Mutating an antibody Fv against bacterial thioredoxin

The target was bacterial thioredoxin: MASQDVLILDAKTFDLEITKKGGGPLLVDFWAEWCGPCRIMGPIVDKVAARFKGTARVGKVDVDENQALAARYAVVSIPTLLLFKDGQVVEHLVGTTTEENLVRLIEQHNS

The starting Fv, with each chain numbered sequentially rather than by an antibody scheme, was: VH: QVQLQQSGGGLVQPGGSMKIFCAASGFIFYMTELDWVRQSPEKGLEWVAEIIKFVDDYETYYAESVKGRFTITRDDSKSRMSLQMNSLRAEDTGIYYCSGILISGIYWGQGTTVTVSS VL: DIQLTQTPLSLPVSLGDQASISCRSSQSLVDDEGNNLLHWYLQKPGQSPKLLIYKASKRFSGVPDRFSGSGSGTDFTLKISSVEAEDLGVYFCSQTLTGTTFGGGTKLEIK

Predicted structure:
């Protein structure tokens, strides 16, 4: 489903990624299989992951399997995308968005 | 528990205006996206409008049949979404629902009846 | 726009009967990943619609196993293996491939 450039995150692997030094921004897509609009974001997230390979990271969190992780970041509706930099949320988007918007947001924090 | 409580509605003449409301409880409202969907005997269920959060702003989207006449807004301090309906037509008559896709499932308000009749 | 046509408009049954409801789409609802983005809702009298089946055949959490969905592409079927009183109401199909649209509904009622 997700490309090999997209990290499949659970609580353990998310904690590893968020504490990793020098990894660049981390974009996280919170989703569920029963969520129709979440399907729109899948291909977009894949393209973003490929574009920023080596300079930013992209991951997905299935909220059905990771309810505590979603709660930690106050994710209430899906799809929701959170951009992390240095372990902190620096951008959040609720609902669908475009590849162009995501590229712009990541580039703003890629320094 | 998640609740979407609707209010407003009633009878209005063609060309008139009305505002309906959807108040949320049991979840963190400012982290949500909500829609309006209406139901009529003639057309069944029809998506009307949505308001989504993009960074620090909201973006709004409307069905072509209501664009220019309806305005969706939200007030995070009151955990409330509103739909302002202007230049109402007979075909706008129906039951209006607010709806959202939350991590715990898909939720709908109880519905608000809007009747546009002379 | 994608148009969804449901048949029948009304389906009278006796309790314990099998019920079958059809939804036909004006175009294929298969996405790039092979998912059928067709969903089924039940609206019980005096209530708002509730999700039953997503992606054509998958039961949402808490939905009894007497409900099943099948079909692909343009033709989809919801079946109830043994109708119970709480199953009465109006059934809607919905698509999320491009925007969101709904079928006209099928009323399941006791004859």
């Amino acid at each position: 489903m997700a490309s090999q450039d997209v990290l499949i995150l659970d609580a353990k692997t998310f904690d590893l990624e968020i504490t990793k030094k020098g990894g660049g921004p981390l974009l996280v897509d919170f989703w569920a299989e029963w969520c129709g609009p979440c399907r729109i974001m899948g291909p977009i997230v894949d393209k973003v992951a490929a574009r920023f390979k080596g300079t930013a990271r992209v991951g997905k969190v299935d909220v059905d399997e990771n309810q505590a992780l979603a709660a930690r970041y106050a994710v209430v509706s899906i799809p929701t995308l959170l951009l992390f930099k240095d372990g902190q949320v620096v951008e959040h988007l609720v609902g669908t968005t475009t590849e162009e918007n995501l590229v712009r947001l990541i580039e703003q924090h890629n320094s | 528990q998640v609740q979407l409580q609707q209010s407003g509605g009633g009878l209005v003449q063609p060309g008139g205006s009305m505002k309906i409301f959807c108040a949320a409880s049991g979840f963190i409202f400012y982290m949500t996206e909500l829609d309006w969907v209406r139901q009529s005997p003639e057309k069944g269920l029809e998506w009307v409008a949505e308001i989504i959060k993009f960074v620090d702003d909201y973006e709004t989207y409307y069905a072509e049949s209501v664009k220019g006449r309806f305005t969706i807004t939200r007030d995070d301090s009151k955990s409330r979404m509103s739909l302002q309906m202007n230049s109402l037509r007979a075909e706008d008559t129906g039951i209006y629902y607010c709806s959202g896709i939350l991590i715990s499932g898909i939720y709908w308000g109880q519905g608000t009846t809007v009747t546009v009749s002379s | 726009d994608i148009q969804l046509t449901q048949t029948p408009l009304s389906l009278p049954v006796s309790l314990g009967d099998q019920a079958s409801i059809s939804c036909r789409s004006s175009q294929s609802l298969v996405d790039d990943e092979g998912n059928n983005l067709l969903h089924w809702y039940l609206q019980k009298p005096g209530q708002s619609p509730k999700l039953l089946i997503y992606k054509a055949s998958k039961r949402f959490s808490g939905v009894p196993d007497r409900f099943s969905g099948s079909g692909s592409g343009t033709d989809f079927t919801l079946k109830i293996s043994s109708v119970e009183a709480e199953d009465l109401g109006v059934y809607f199909c919905s698509q999320t491939l491009t925007g969101t649209t709904f079928g006209g509904g099928t009323k399941l009622e006791i004859k």

The site ran from thioredoxin's redox-active motif, Trp34 to Cys38, across the Val75–Ile78 loop to the strand bearing Val94. Heavy CDR-H3 lay between Trp34 and that loop, CDR-H2 lay along the strand, and the light chain faced target Glu33, Trp34 and Arg39. Nothing here was measured; every structure and effect is a prediction.

Trial 1. Heavy G105L + light D31F changed a CDR-H3 glycine that grazed target Trp34 and a CDR-L1 aspartate that formed a salt bridge with target Arg39. The pair ranked lower than the starting sequence, and the complex could not be modelled reliably. Losing the charge pair or crowding CDR-H3 could each have been responsible.

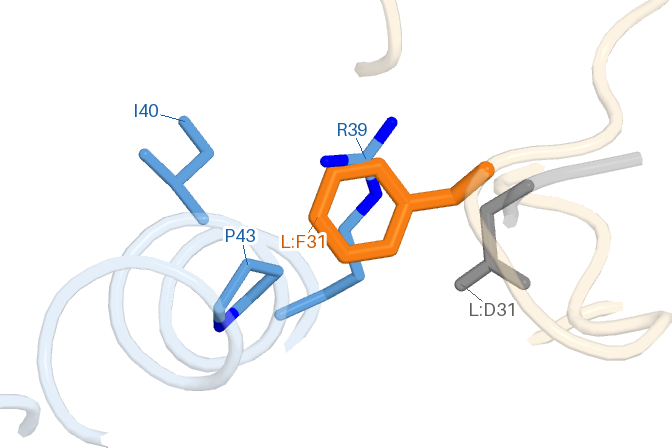
Light D31F laid onto the earlier pose near target Arg39, Ile40 and Pro43, with the old side chain gray, the new one orange and target residues blue. These views use one predicted model apiece and draw its polar contacts as dashes; the text goes by what most predictions agree on, which may be fewer bonds.

Trial 2. Heavy K53P replaced a CDR-H2 lysine that rested against target His92 and Val94 and made a main-chain hydrogen bond with Val94. Predicted binding was reduced, with no dependable pose. Proline lacks an amide hydrogen and restricts the backbone, which probably suited this strand pairing poorly.

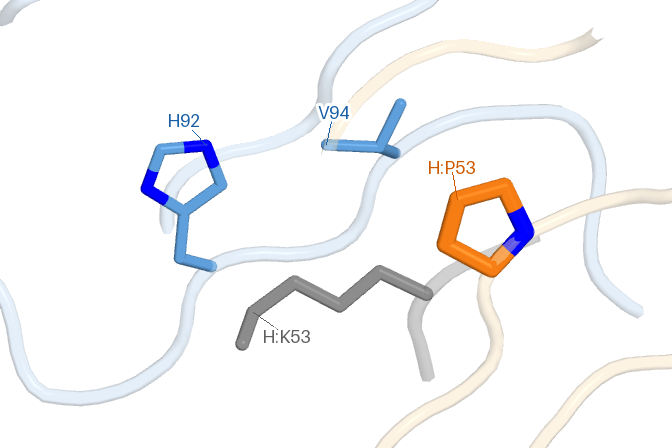
Heavy K53P beside target His92 and Val94.

Trial 3. Light E33P removed a CDR-L1 carboxylate that sat close to the like charge of target Asp46. The mutation was predicted to be damaging, and the binding mode was uncertain. Any relief of repulsion may have been outweighed by proline's constraint on the loop.

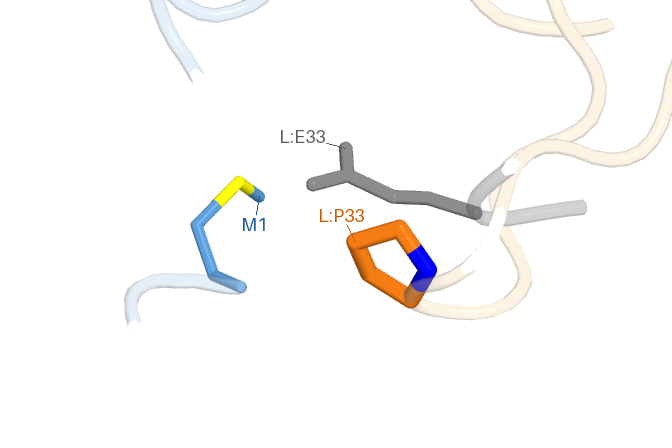
Light E33P near target Met1.

Trial 4. Heavy G105L + light Y54K combined the glycine beside target Trp34 with a framework tyrosine that lay against target Glu33 and Trp34. This variant ranked lower and could not be placed with confidence. Lysine might complement the glutamate but offers the tryptophan no aromatic face, although the heavy mutation could equally have been at fault.

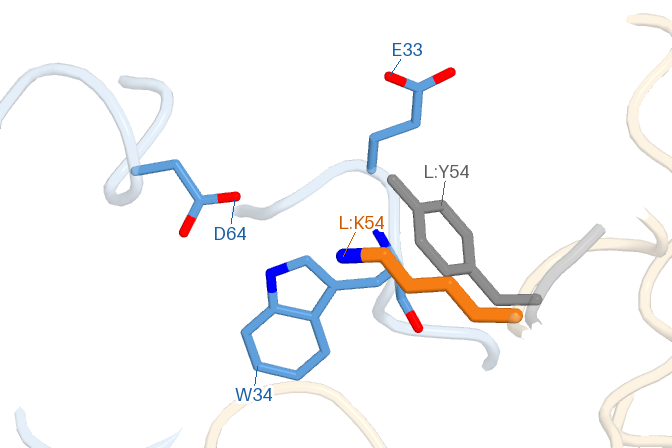
Light Y54K laid onto the earlier pose, with target Glu33, Trp34 and Asp64.

Trial 5. Heavy I28Y enlarged a CDR-H1 residue in contact with target Val76. Predicted binding fell, and no trustworthy pose emerged. A long, polar-tipped ring may have fitted that small hydrophobic patch less well than isoleucine.

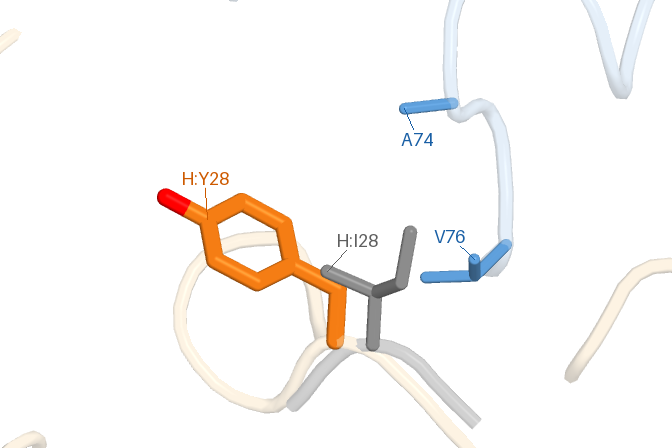
Heavy I28Y with target Ala74 and Val76.

Trial 6. Light E33D shortened the acidic side chain near target Asp46. It was predicted to be tolerated, ranking about level with the parent sequence, and was not kept. The pose was uncertain, but retaining both the charge and an ordinary backbone plausibly made it milder than proline.

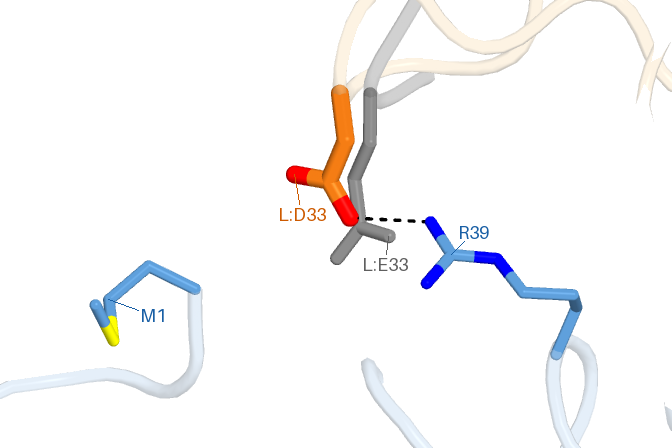
Light E33D near target Met1 and Arg39.

Trial 7. Heavy G105L + light F60W added bulk at two positions touching target Trp34, the glycine faintly and the CDR-L2 phenylalanine more fully. The combination ranked lower, without a reliable model. Overfilling the space around Trp34 was a plausible cause. Every variant carrying heavy G105L had fared worse, but it was never tested alone.

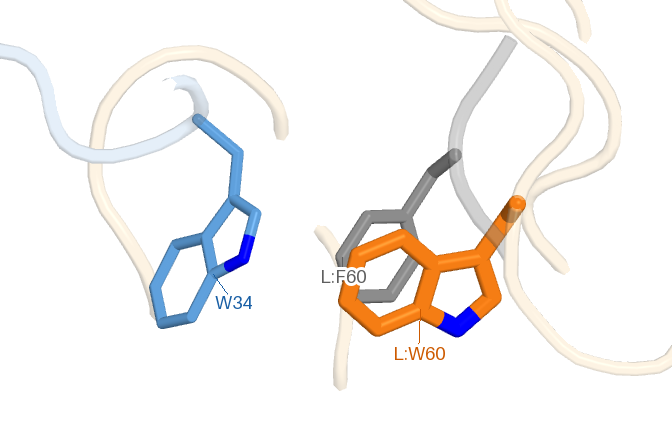
Light F60W next to target Trp34.

Trial 8. Heavy I52L swapped isomers at a CDR-H2 position that only brushed target Val94 and Thr96. Predicted binding was reduced and the pose was unresolved. Such marginal contacts did not explain the loss; the β-branch may have helped shape the loop.

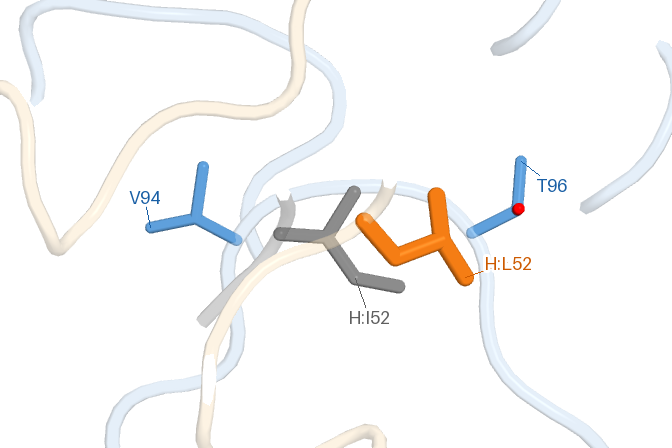
Heavy I52L with target Val94 and Thr96.

Trial 9. Heavy I106V trimmed a methyl group from a CDR-H3 residue lying against target Trp34. It was predicted to be damaging, so the starting sequence remained the parent. No firm pose was available, but valine presumably covered less of the indole.

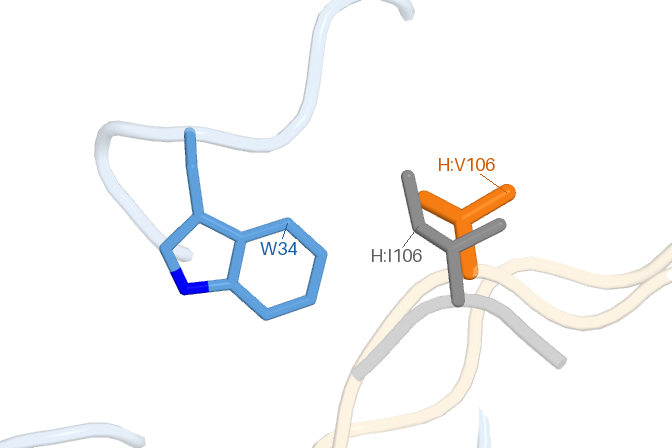
Heavy I106V beside target Trp34.

Trial 10. Heavy K53I + light T96D changed the lysine on target His92 and Val94 and a CDR-L3 threonine touching target Gly36. The pair ranked far higher and became the parent sequence. Light Asp96 formed a salt bridge and a backbone hydrogen bond with target Arg39, whereas heavy Ile53 had no persistent contact. The heavy chain also shifted: its Met31 and Ile52 settled on target Val94, Met31 lost its bond to Ser77, and heavy Phe54 left target Leu93 and Asn101. The new charge pair was an attractive explanation, but neither mutation was isolated.

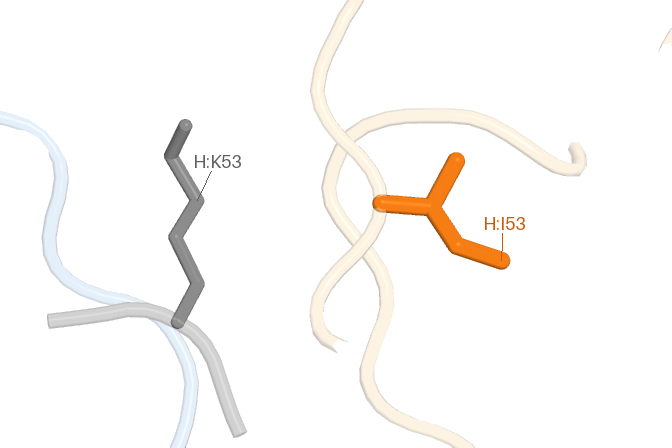
Heavy K53I, with the old binder laid onto the new pose and no target residue near enough to draw.

Trial 11. Heavy E33Y + light L37R replaced a CDR-H1 glutamate that skimmed target Ser77, Val94 and Gly95, and a CDR-L1 leucine resting on target Arg39. Predicted binding was reduced. Heavy Tyr33 reached target Pro37 and made a backbone hydrogen bond to Ser77, but heavy Phe27 and Thr32 lost hold of target Val76. Light Arg37 still touched Arg39, now setting one positive charge against another. That repulsion or the displaced CDR-H1 may have outweighed the gains.

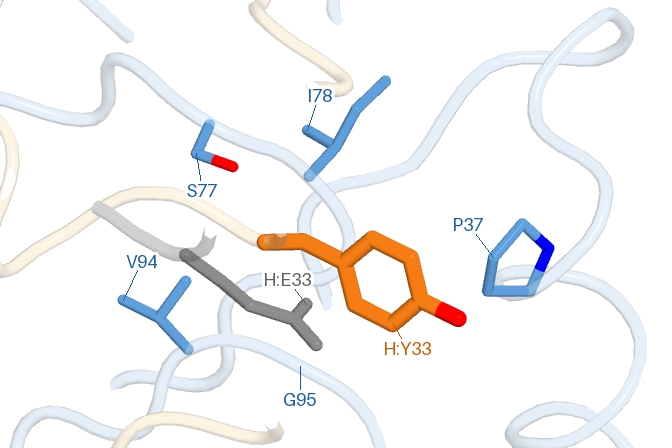
Heavy E33Y among target Pro37, Ser77, Ile78, Val94 and Gly95.

Trial 12. Heavy V55N put an amide at a CDR-H2 position that had no stable target contact in the parent sequence. The mutation was predicted to be advantageous and was carried forward. Asn55 paired its main chain with target Thr96 and hydrogen-bonded to Thr97 and the backbone of Thr98. Heavy Ile53 now touched target Val94 and also paired with the Thr96 backbone, while heavy Phe54 gained contact with Thr96. Heavy Met31, Thr32 and Ile52 gave up some packing. A small polar side chain apparently anchored CDR-H2 on this threonine-rich loop as valine could not.

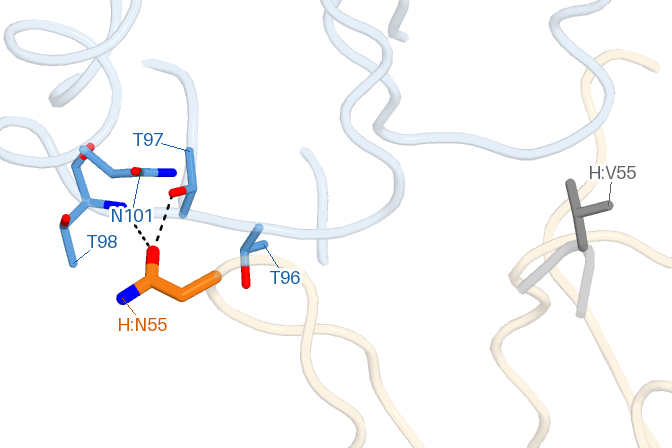
Heavy V55N, with the old binder laid onto the new pose, beside target Thr96, Thr97, Thr98 and Asn101.

Trial 13. Heavy N55Y exchanged that asparagine, bonded to target Thr96, Thr97 and Thr98, for an aromatic residue. Predicted binding was greatly reduced. Tyr55 found no lasting partner, heavy Ile53 and Phe54 lost their recent gains, and the packing seen with Val55 returned. Tyrosine can hydrogen-bond, but its hydroxyl probably lay too far out to stand in for the short amide.

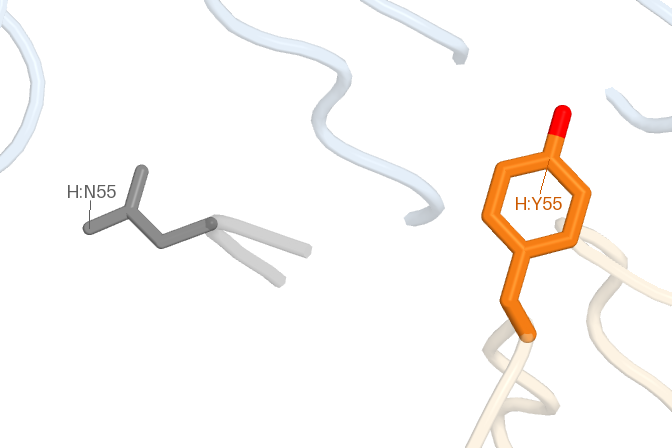
Heavy N55Y, with the old binder laid onto the new pose and no target residue within drawing range.

Trial 14. Heavy S104A removed the hydroxyl from a CDR-H3 serine at the fringe of target Trp34 and Gln67. Predicted binding was essentially unchanged, and the parent sequence stayed. Alanine made the same glancing contacts, suggesting that the hydroxyl contributed little.

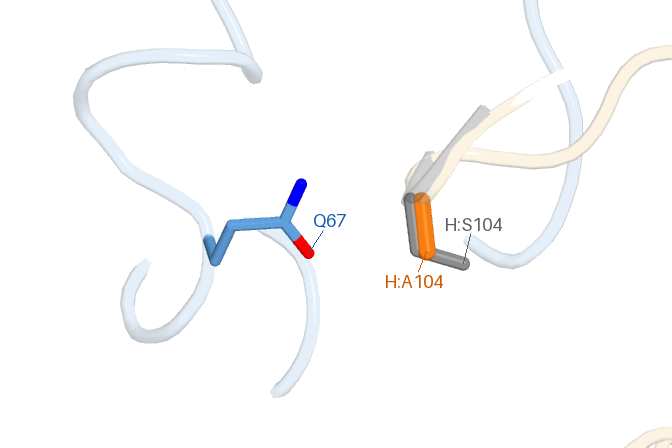
Heavy S104A near target Gln67.

Trial 15. Heavy F54S + light L97W changed the CDR-H2 ring lying across target Thr96, Thr97 and Thr98, and a CDR-L3 leucine in slight contact with target Arg39. The variant ranked far lower. Ser54 fell out of contact and heavy Asn55 lost its hydrogen bonds to the threonine loop, while light Trp97 hardly engaged Arg39 either. This suggested that the ring had held the asparagine in place, though the paired mutations left that unproven.

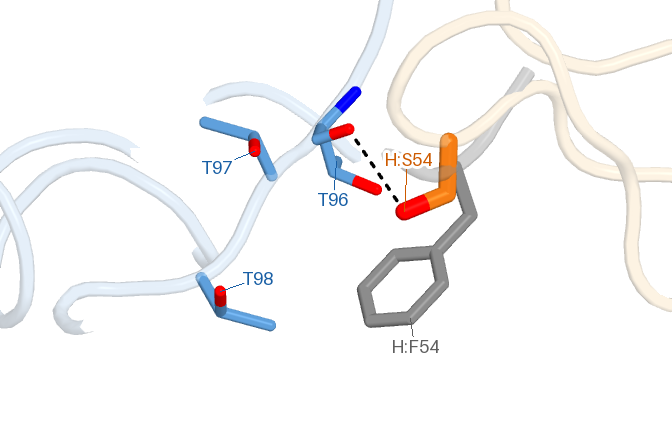
Heavy F54S with target Thr96, Thr97 and Thr98.

Trial 16. Heavy F29L shrank a CDR-H1 residue that had no regular contact with the target. Predicted binding improved, and this became the parent sequence. Leu29 stayed off the target too, but heavy Tyr30 now lay on target Val76 and made a backbone hydrogen bond to Ser77, and heavy Thr32 bonded to the backbone of target Ile78. In exchange, heavy Ile101 lost its contact with target Cys35 and its main-chain bond with Ile78, and heavy Asn55 lost its bond to Thr98. The benefit was probably indirect, through a resettling of CDR-H1.

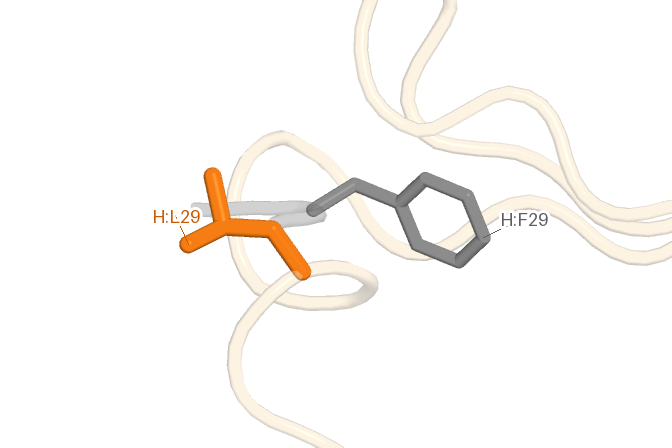
Heavy F29L, with the old binder laid onto the new pose and no target residue close enough to show.

Trial 17. Heavy E33Q + I103V neutralized a glutamate now touching target Pro37 and shortened a CDR-H3 isoleucine that sat among target Val63, Val75, Val76 and Ile78, its backbone bonded to Val76. The pair was predicted to be tolerated, with no clear gain, and was not retained. Both new residues kept those contacts, so neither the charge nor the extra methyl seemed essential.

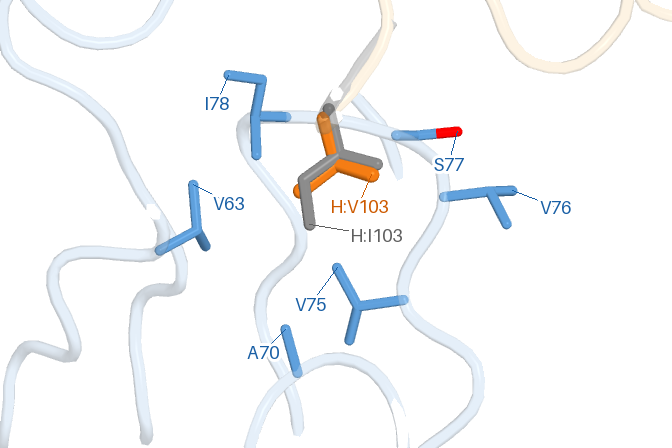
Heavy I103V with target Val63, Ala70, Val75, Val76, Ser77 and Ile78.

The best design came from trial 16 and carried heavy F29L + K53I + V55N and light T96D. It ranked far higher than the start, and its interface was predicted with confidence.

Its sequence was: VH: QVQLQQSGGGLVQPGGSMKIFCAASGFILYMTELDWVRQSPEKGLEWVAEIIIFNDDYETYYAESVKGRFTITRDDSKSRMSLQMNSLRAEDTGIYYCSGILISGIYWGQGTTVTVSS VL: DIQLTQTPLSLPVSLGDQASISCRSSQSLVDDEGNNLLHWYLQKPGQSPKLLIYKASKRFSGVPDRFSGSGSGTDFTLKISSVEAEDLGVYFCSQDLTGTTFGGGTKLEIK

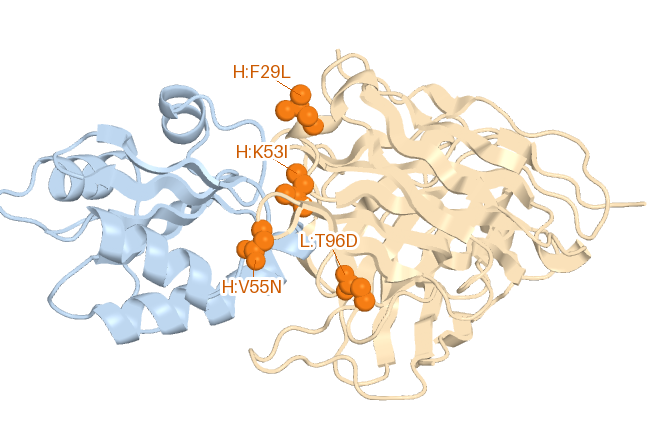
The final complex, with the target pale blue, the binder pale orange and the side chains that differ from the start as orange spheres.

The predictions favored a binder that combined hydrophobic cover with hydrogen bonds to thioredoxin's exposed backbone. Target Trp34 was best left surrounded by heavy Ile101 and Ile106 and the rings of light Tyr54 and Phe60. The patch around target Val75 and Ile78 took a branched aliphatic residue at heavy 103, with heavy Tyr30 and Thr32 bonding along the same loop, apparently helped by leucine behind them at heavy 29. The Thr96–Thr98 loop favored a short amide at heavy 55, next to an aromatic at 54 and main-chain pairing from Ile53. Charges were matched by light Asp96 opposite target Arg39 and light Lys55 and Lys58 opposite target Glu33.

The predictions argued against proline at heavy 53 or light 33, tyrosine at heavy 28 or 55, and even the conservative heavy I52L and I106V. Less certainly, because these mutations came in pairs, they also disfavored extra bulk around target Trp34, a positive charge beside Arg39, and loss of the ring at heavy 54.